# Editing a Nanobody Against YmgB/AriR

The target is the biofilm development protein YmgB/AriR.

Target sequence: MQQNTIELDFQTYLQSTGDQYAQEKEVIGIIVKSLIAERGRVTNKAIIMSLIAELESATDIEQLDVLRNCLEIVVGHTPNEDD

Starting nanobody, numbered sequentially along its chain: QVQLQESGGGLVQAGGSLRLSCAASGRTDGINIAGWFRQAPGKEREFVAAIIISNGRTNYADSVKGRFTISRDNAKNTVYLQMNSLKPEDTAVYYCAALVRLVNGGPKVYWGQGTQVTVSS

In silico complex, binder last:
Amino acid sequence: MQQNTIELDFQTYLQSTGDQYAQEKEVIGIIVKSLIAERGRVTNKAIIMSLIAELESATDIEQLDVLRNCLEIVVGHTPNEDD
Amino acid sequence: QVQLQESGGGLVQAGGSLRLSCAASGRTDGINIAGWFRQAPGKEREFVAAIIISNGRTNYADSVKGRFTISRDNAKNTVYLQMNSLKPEDTAVYYCAALVRLVNGGPKVYWGQGTQVTVSS
Repeated sequence: MQQNTIELDFQTYLQSTGDQYAQEKEVIGIIVKSLIAERGRVTNKAIIMSLIAELESATDIEQLDVLRNCLEIVVGHTPNEDD
Repeated sequence: QVQLQESGGGLVQAGGSLRLSCAASGRTDGINIAGWFRQAPGKEREFVAAIIISNGRTNYADSVKGRFTISRDNAKNTVYLQMNSLKPEDTAVYYCAALVRLVNGGPKVYWGQGTQVTVSS
């Protein structure tokens, strides 16, 4: 029933982290909303491409670190399962 | 600061296989994520596959899942893309990318020059 418009395995992971990764959740959420508005759907591929584009244009070191964390989350799906 | 060199592209018939290589040189100790992207003529560059260097987890675009495999060589700073069951739709320039943490800055993406893959029917 969940994830009906989104093929985002990492979303379940992020829901489990409570208040952790607040900035990363905000960035990913903005990207998802933008992709839905532009294309009517969202995929992991599109999120990764958006994160790469933002990382290449960003100049703020704190924002760059957040974007890196976002990429690790999206690429890894559930990175804490291997811990 | 990081140089990425792709190799292994070429012309192949549909149903065939190719193995792309991406060798990293320079300050490679900061590479965190490596991946493959591709761009067909007249289309936007798209994600193909990625691997997290520290734990080996992989991610694939749906269009290549089950046909392509990304892997890494132990300690050689080389990432591979094994492409099986190739289709004409896979024709593109394939780019290697690495996400690297700079000593005096934040993370940065480095790109290779690209290697052409052409799949004929």

All structures and binding changes described here are computed by a prediction model, not measured.

## Design 1: Pro107 to Arg

The binder's Pro107, in CDR3, becomes Arg, and the predicted effect is strongly detrimental. Proline rests against the target's Leu64 and Arg68, whereas the variant has no reliable bound structure. A plausible cause is that the edit brings a positive charge up to a hydrophobic residue and another arginine. The starting design remains the baseline, on which edits are made and against which they are judged.

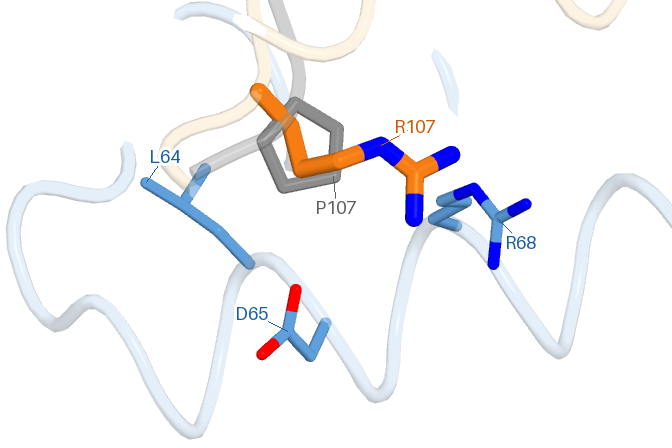
Pro107 to Arg overlaid on the baseline pose, with the old side chain in gray, the new one in orange, and target Leu64, Asp65 and Arg68 in blue. Here and below, any dashes link polar atoms that lie close in one sampled model; the text follows the consensus of the predictions, so the two can differ.

## Design 2: Ile52 to Tyr, Leu99 to Gln, Pro107 to Trp

According to the model, these three edits probably lower affinity a great deal. In the baseline, the binder's Ile52 (CDR2) touches target Val75, while in CDR3 Leu99 meets target Leu55, Arg68 and Leu71, and Pro107 meets Leu64 and Arg68. The variant cannot be placed with confidence. Two large rings and a polar amide may fit this mostly hydrophobic surface poorly, but their effects cannot be separated.

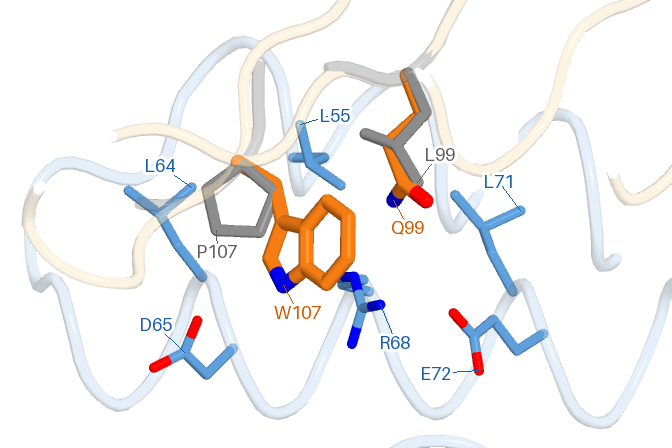
Pro107 to Trp and Leu99 to Gln overlaid on the baseline pose, near target Leu55, Leu64, Arg68 and Leu71.

## Design 3: Ile52 to Tyr, Arg57 to Glu, Pro107 to Gly

Predicted affinity after these edits turns out far lower. Arg57 in CDR2 originally hydrogen-bonds to the target backbone at Gly76 and Thr78, and to the Thr78 side chain. Glutamate cannot donate such bonds, glycine loosens CDR3, and tyrosine adds bulk beside target Val75. Any of these could matter, and there is no dependable complex to inspect.

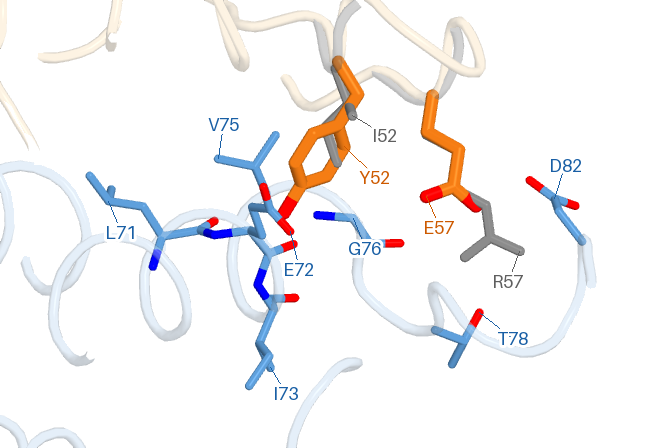
Arg57 to Glu and Ile52 to Tyr overlaid on the baseline pose, near target Val75, Gly76 and Thr78.

## Design 4: Asn32 to Asp, Ala34 to Pro, Pro107 to Tyr

With these edits, the interaction is predicted to be heavily disfavoured. In the baseline's CDR1, Asn32 hydrogen-bonds to target Glu72, and Ala34 makes no consistent contact. The model finds no convincing way for the variant to bind. Proline might distort the binder's backbone, or tyrosine might crowd target Leu64 and Arg68, but no single edit can be blamed.

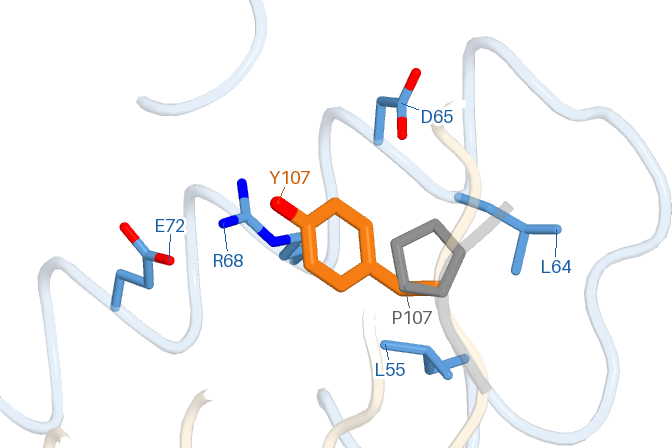
Pro107 to Tyr overlaid on the baseline pose, near target Leu64, Asp65 and Arg68.

## Design 5: Val109 to Tyr

With Tyr in place of Val109, the binder is expected to bind much less tightly. This CDR3 valine lies against Leu55 on a target helix, and the tyrosine variant has no well-defined position on the target. The site probably lacks room for a large aromatic ring.

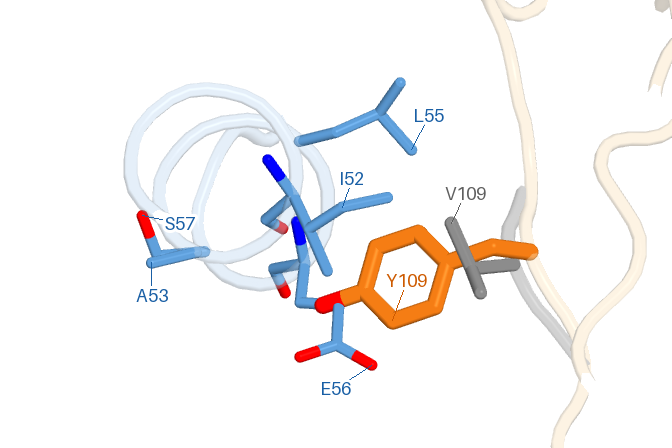
Val109 to Tyr overlaid on the baseline pose, near target Ile52, Leu55 and Glu56.

## Design 6: Asn59 to Tyr

In the model, the Asn59 to Tyr variant binds far worse. Asn59 in CDR2 sits at the end of a target helix, where it hydrogen-bonds to the backbone of Val74 and Val75 and to His77 in the following loop. No trustworthy complex emerges with tyrosine, which is probably too long to reproduce the bonds of a short amide.

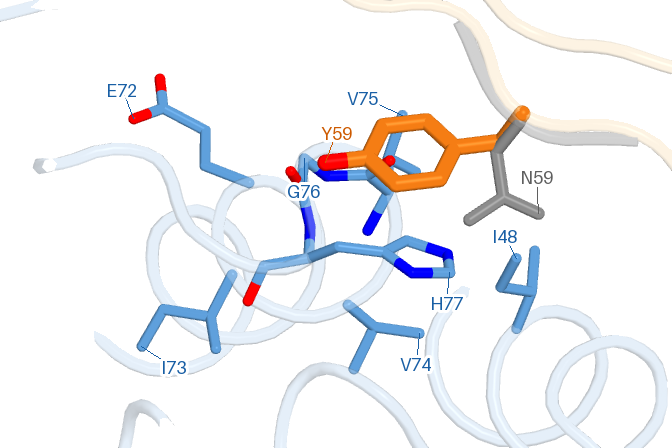
Asn59 to Tyr overlaid on the baseline pose, near target Val74, Val75 and His77.

## Design 7: Arg57 to Lys, Thr58 to Lys, Leu99 to Ile

The computed verdict on these three edits is beneficial, and they enter the baseline together. In CDR2, Lys57 still touches target Gly76 but gives up arginine's hydrogen bonds. Lys58 only grazes the target, as threonine does, though it reaches Thr78 and Asn80 as well as Val75. In CDR3, Ile99 keeps the contact with target Leu71 and loses those with Leu55 and Arg68.

Elsewhere, target Glu56 gains a contact with the binder's Val109 and loses its salt bridge to framework Arg45. These changes do not readily explain the gain, and none of the edits can be credited alone.

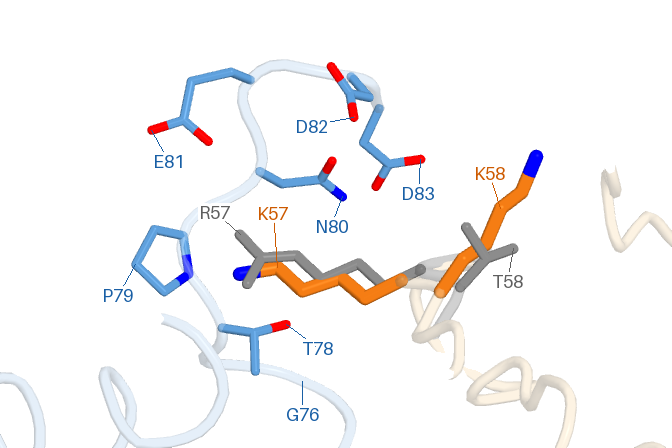
Arg57 to Lys and Thr58 to Lys, near target Gly76, Thr78, Asn80 and Glu81.

## Design 8: Asn32 to Arg

The model suggests that changing Asn32 to Arg lowers affinity. In the current baseline, this CDR1 asparagine only brushes target Glu72. Arginine forms a salt bridge with Glu72 but also comes close to the target's positively charged Arg68. That repulsion may outweigh the new pairing, even though a similar close approach between the binder's Arg101 and target Arg68 disappears. The edit is dropped.

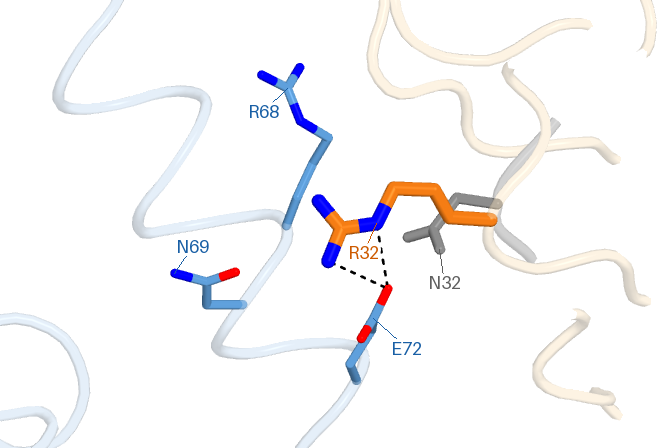
Asn32 to Arg, near target Arg68, Asn69 and Glu72.

## Design 9: Pro107 to Val

Computed affinity comes out higher when Pro107 becomes Val, and this edit joins the baseline. Since Design 7, the proline has had no persistent contact with the target. Valine reaches target Leu55, Leu64 and Arg68. A compact hydrophobic side chain seems to suit the two leucines and the hydrocarbon stem of the arginine, without the length and charge introduced in Design 1.

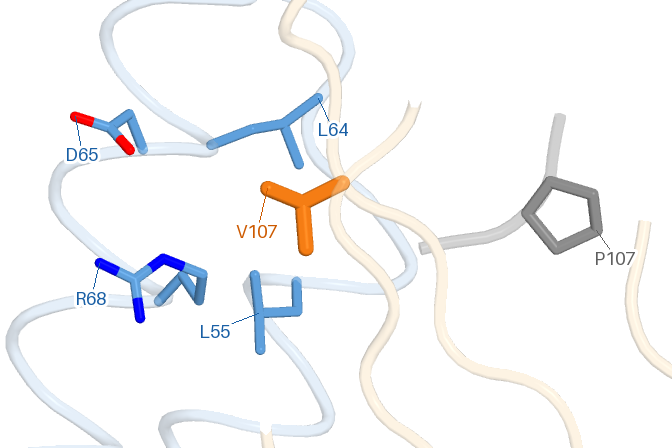
Pro107 to Val near target Leu55, Leu64 and Arg68, with the old binder overlaid on the new pose.

## Design 10: Ala50 to Leu

Replacing Ala50 with Leu is predicted to disfavour the interaction strongly. Both side chains at this CDR2 position touch target Val75, and framework Trp111 gains a contact with target Glu56, so the contacts alone do not account for the loss. One possibility is that alanine already fills the available space and leucine strains the fit. Alanine stays.

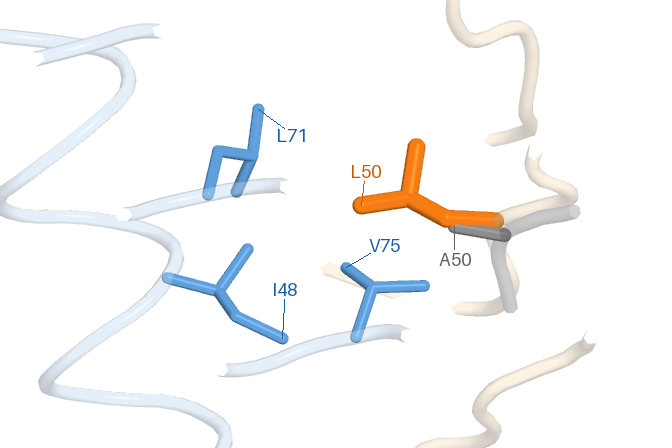
Ala50 to Leu, near target Ile48, Leu71 and Val75.

## Design 11: Ala50 to Ile, Lys57 to Gln, Asn104 to Trp

A binder carrying these edits is expected to hold the target less tightly. Ile50 touches target Leu71 as well as Val75, and Gln57 adds a hydrogen bond to the backbone of target Gly76. In CDR3, Asn104 skims target Ile61, while Trp104 finds no regular partner. The binder's Ile99 also loses a contact it has in the baseline with target Ile52. Crowding at position 50 would agree with Design 10, although this design does not isolate it.

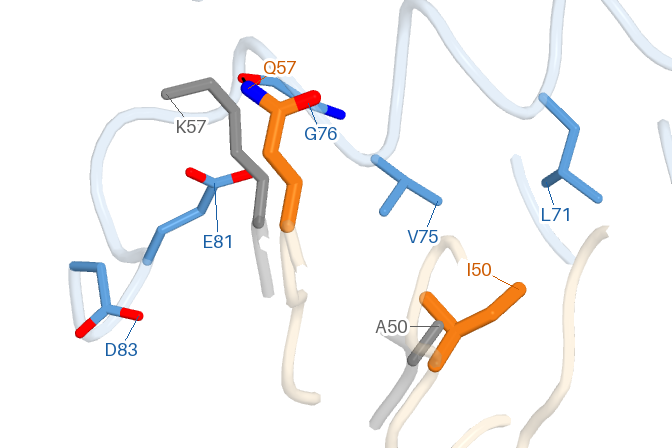
Lys57 to Gln and Ala50 to Ile, near target Leu71, Val75 and Gly76.

## Design 12: Asn32 to Glu

The Asn32 to Glu variant is predicted to bind better and becomes the baseline. Before the edit, Asn32 lies against target Arg68 and hydrogen-bonds to it. Glutamate replaces this with a salt bridge. Read alongside Design 8, the result suggests that Arg68 matters more than the target's nearby Glu72 in setting the preferred charge here. Aspartate in Design 4 is also acidic, but two other edits obscure its effect.

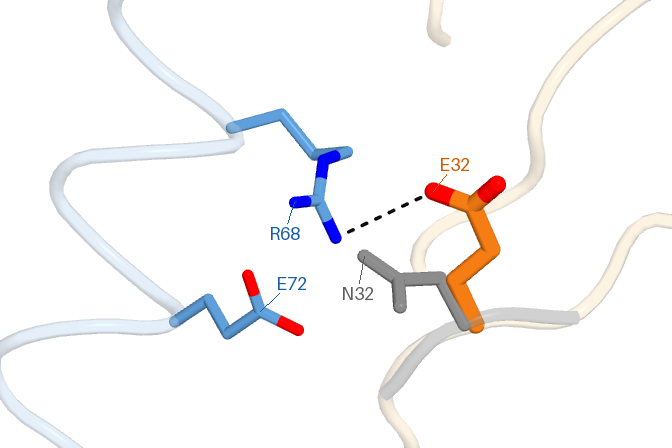
Asn32 to Glu, near target Arg68 and Glu72.

## Design 13: Ala50 to Trp

The model judges Ala50 to Trp highly detrimental. Alanine's methyl group sits against target Val75, and with tryptophan there the binder can no longer be positioned reliably. Designs with Leu, Ile or Trp at this position all fall behind, which points to a tight space.

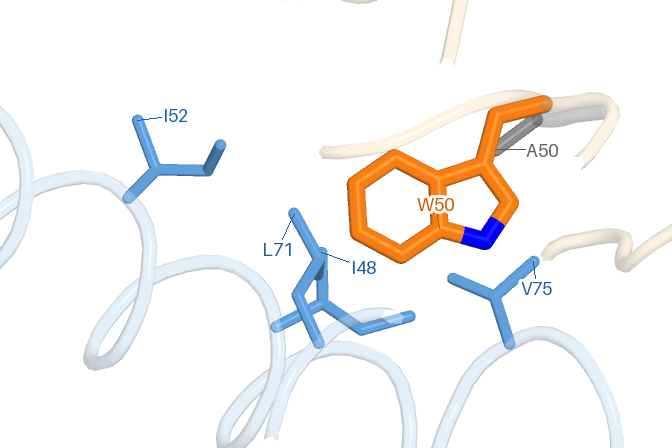
Ala50 to Trp overlaid on the baseline pose, near target Ile48, Ile52, Leu71 and Val75.

## Design 14: Lys57 to Arg

By the model's estimate, returning Lys57 to Arg probably leaves affinity about the same, so the baseline keeps lysine. Both residues touch target Gly76, and arginine adds a hydrogen bond to its backbone. Meanwhile, the binder's Asp62 comes near the similarly charged target Glu7. These effects may cancel, or both may be small. The tie also suggests that lysine at position 57 is not by itself the source of the gain in Design 7.

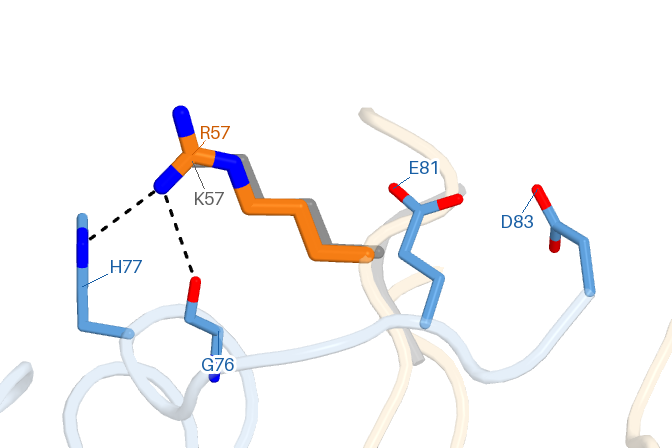
Lys57 to Arg, near target Gly76, His77, Glu81 and Asp83.

## Design 15: Glu32 to Val, Val100 to Glu, Val109 to Ile

Modelled affinity after these edits is lower. Val32 still touches target Arg68 but cannot form the salt bridge. Position 100 in CDR3 has no stable target contact with either residue. Ile109 keeps target Leu55 and exchanges Glu56 for the target's Ile52. The binder's Arg101 and Val107 gain contacts with target Arg68 and Leu55, respectively. The lost salt bridge is a likely contributor, given Design 12, though the other edits may share responsibility.

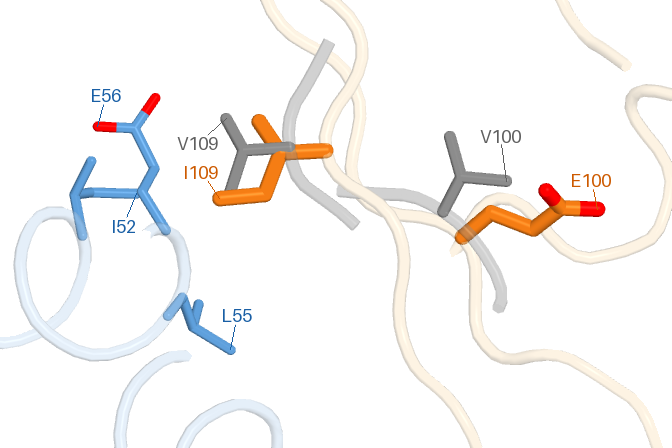
Val109 to Ile and Val100 to Glu, with target Ile52, Leu55 and Glu56.

## Design 16: Ile33 to Lys

Under the Ile33 to Lys edit, binding is predicted to be greatly disfavoured. Ile33 in CDR1 rests on target Leu71 and Glu72. With lysine, the binder adopts a different pose, in which the new side chain hydrogen-bonds to target Ser16. Although Glu72 offers an opposite charge, the original site appears to need a hydrophobic partner for Leu71.

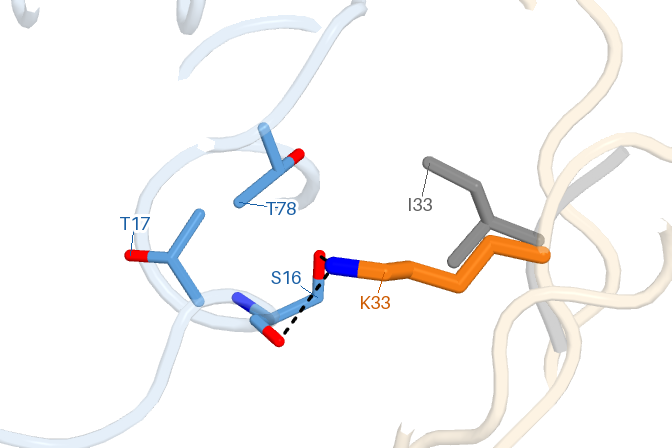
Ile33 to Lys near target Ser16, Thr17 and Thr78, with the old binder overlaid on the new pose.

## Design 17: Ile52 to Arg, Ser54 to Tyr, Ile99 to Tyr

With these edits, the binder is expected to bind far less tightly. In the baseline, its Ile52 contacts target Glu72 and Val75, Ser54 in CDR2 just reaches Glu72, and Ile99 contacts target Leu71. The variant's placement is too uncertain to show new contacts. All three side chains grow and two aliphatic groups are lost, so crowding and poorer hydrophobic packing are both plausible.

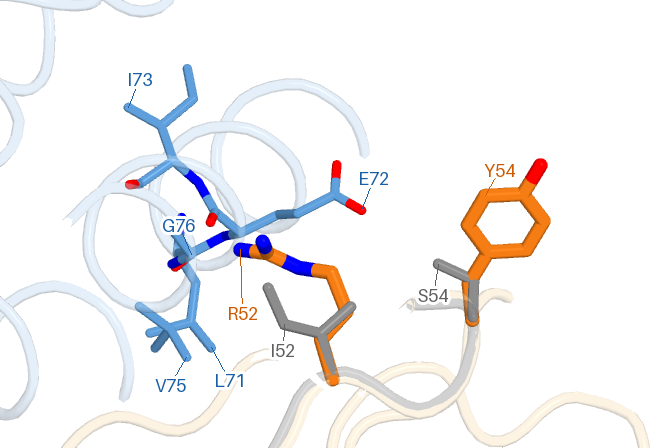
Ile52 to Arg and Ser54 to Tyr overlaid on the baseline pose, near target Leu71, Glu72 and Val75.

## Design 18: Lys58 to Thr, Ile99 to Leu, Val107 to Thr

This variant, which restores the starting residues at 58 and 99 and puts Thr at 107, is predicted to bind worse. Position 58 remains at the fringe of the interface. Leu99 touches target Leu55 and Arg68 instead of Leu71, and Thr107 keeps target Arg68 but loses Leu64. The binder's Glu32 gains packing against Arg68, while Val109 loses target Glu56.

Threonine resembles valine with a hydroxyl in place of one methyl group, so it may suit Leu64 less well. Undoing two of the edits from Design 7 could equally explain the decline.

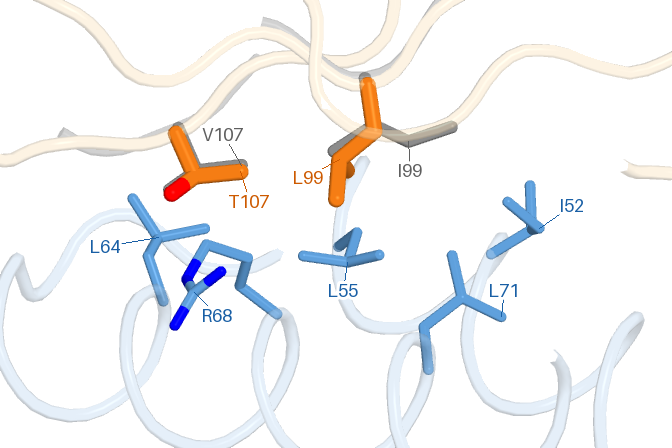
Ile99 to Leu and Val107 to Thr, near target Leu55, Leu64, Arg68 and Leu71.

## What the target wants from a binder

The best design overall is Design 12, which is predicted to bind far better than the start. It carries Asn32 to Glu, Arg57 to Lys, Thr58 to Lys, Leu99 to Ile and Pro107 to Val, and its interface is modelled with confidence.

Final sequence: QVQLQESGGGLVQAGGSLRLSCAASGRTDGIEIAGWFRQAPGKEREFVAAIIISNGKKNYADSVKGRFTISRDNAKNTVYLQMNSLKPEDTAVYYCAAIVRLVNGGVKVYWGQGTQVTVSS

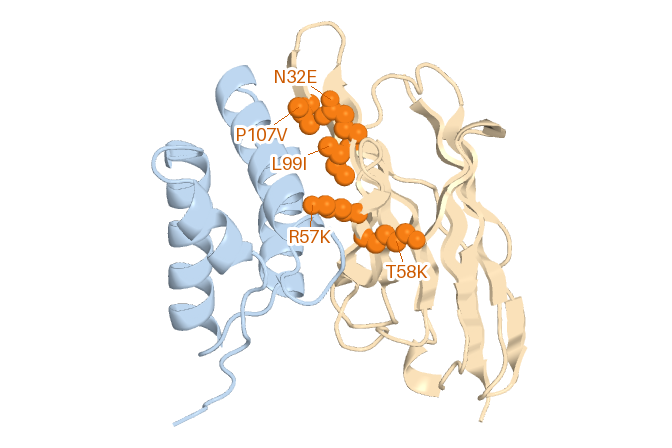
The final complex, with the target in pale blue, the binder in pale orange, and side chains that differ from the start as orange spheres.

The predictions favour compact hydrophobic side chains against the target's helices. The binder's Ile33 and Ile99 cover target Leu71, Ala50 and Ile52 meet target Val75, Val107 meets target Leu64 and Arg68, and Val109 meets target Leu55. The framework extends this surface, with Phe37, Phe47 and Trp111 against the target's Ile48, Met49 and Ile52 patch and Glu46 paired with target Lys45, although no edit tests these framework positions.

Among polar contacts, the predictions favour glutamate at binder position 32, opposite target Arg68, and the short amide of Asn59 against the target backbone at Val74 and Val75. Lysine and arginine serve about equally at position 57. The edits to avoid, on the same computed evidence, are a positive charge at 32, 33 or 107, a bulky replacement for Ala50, and tyrosine at 59 or 109.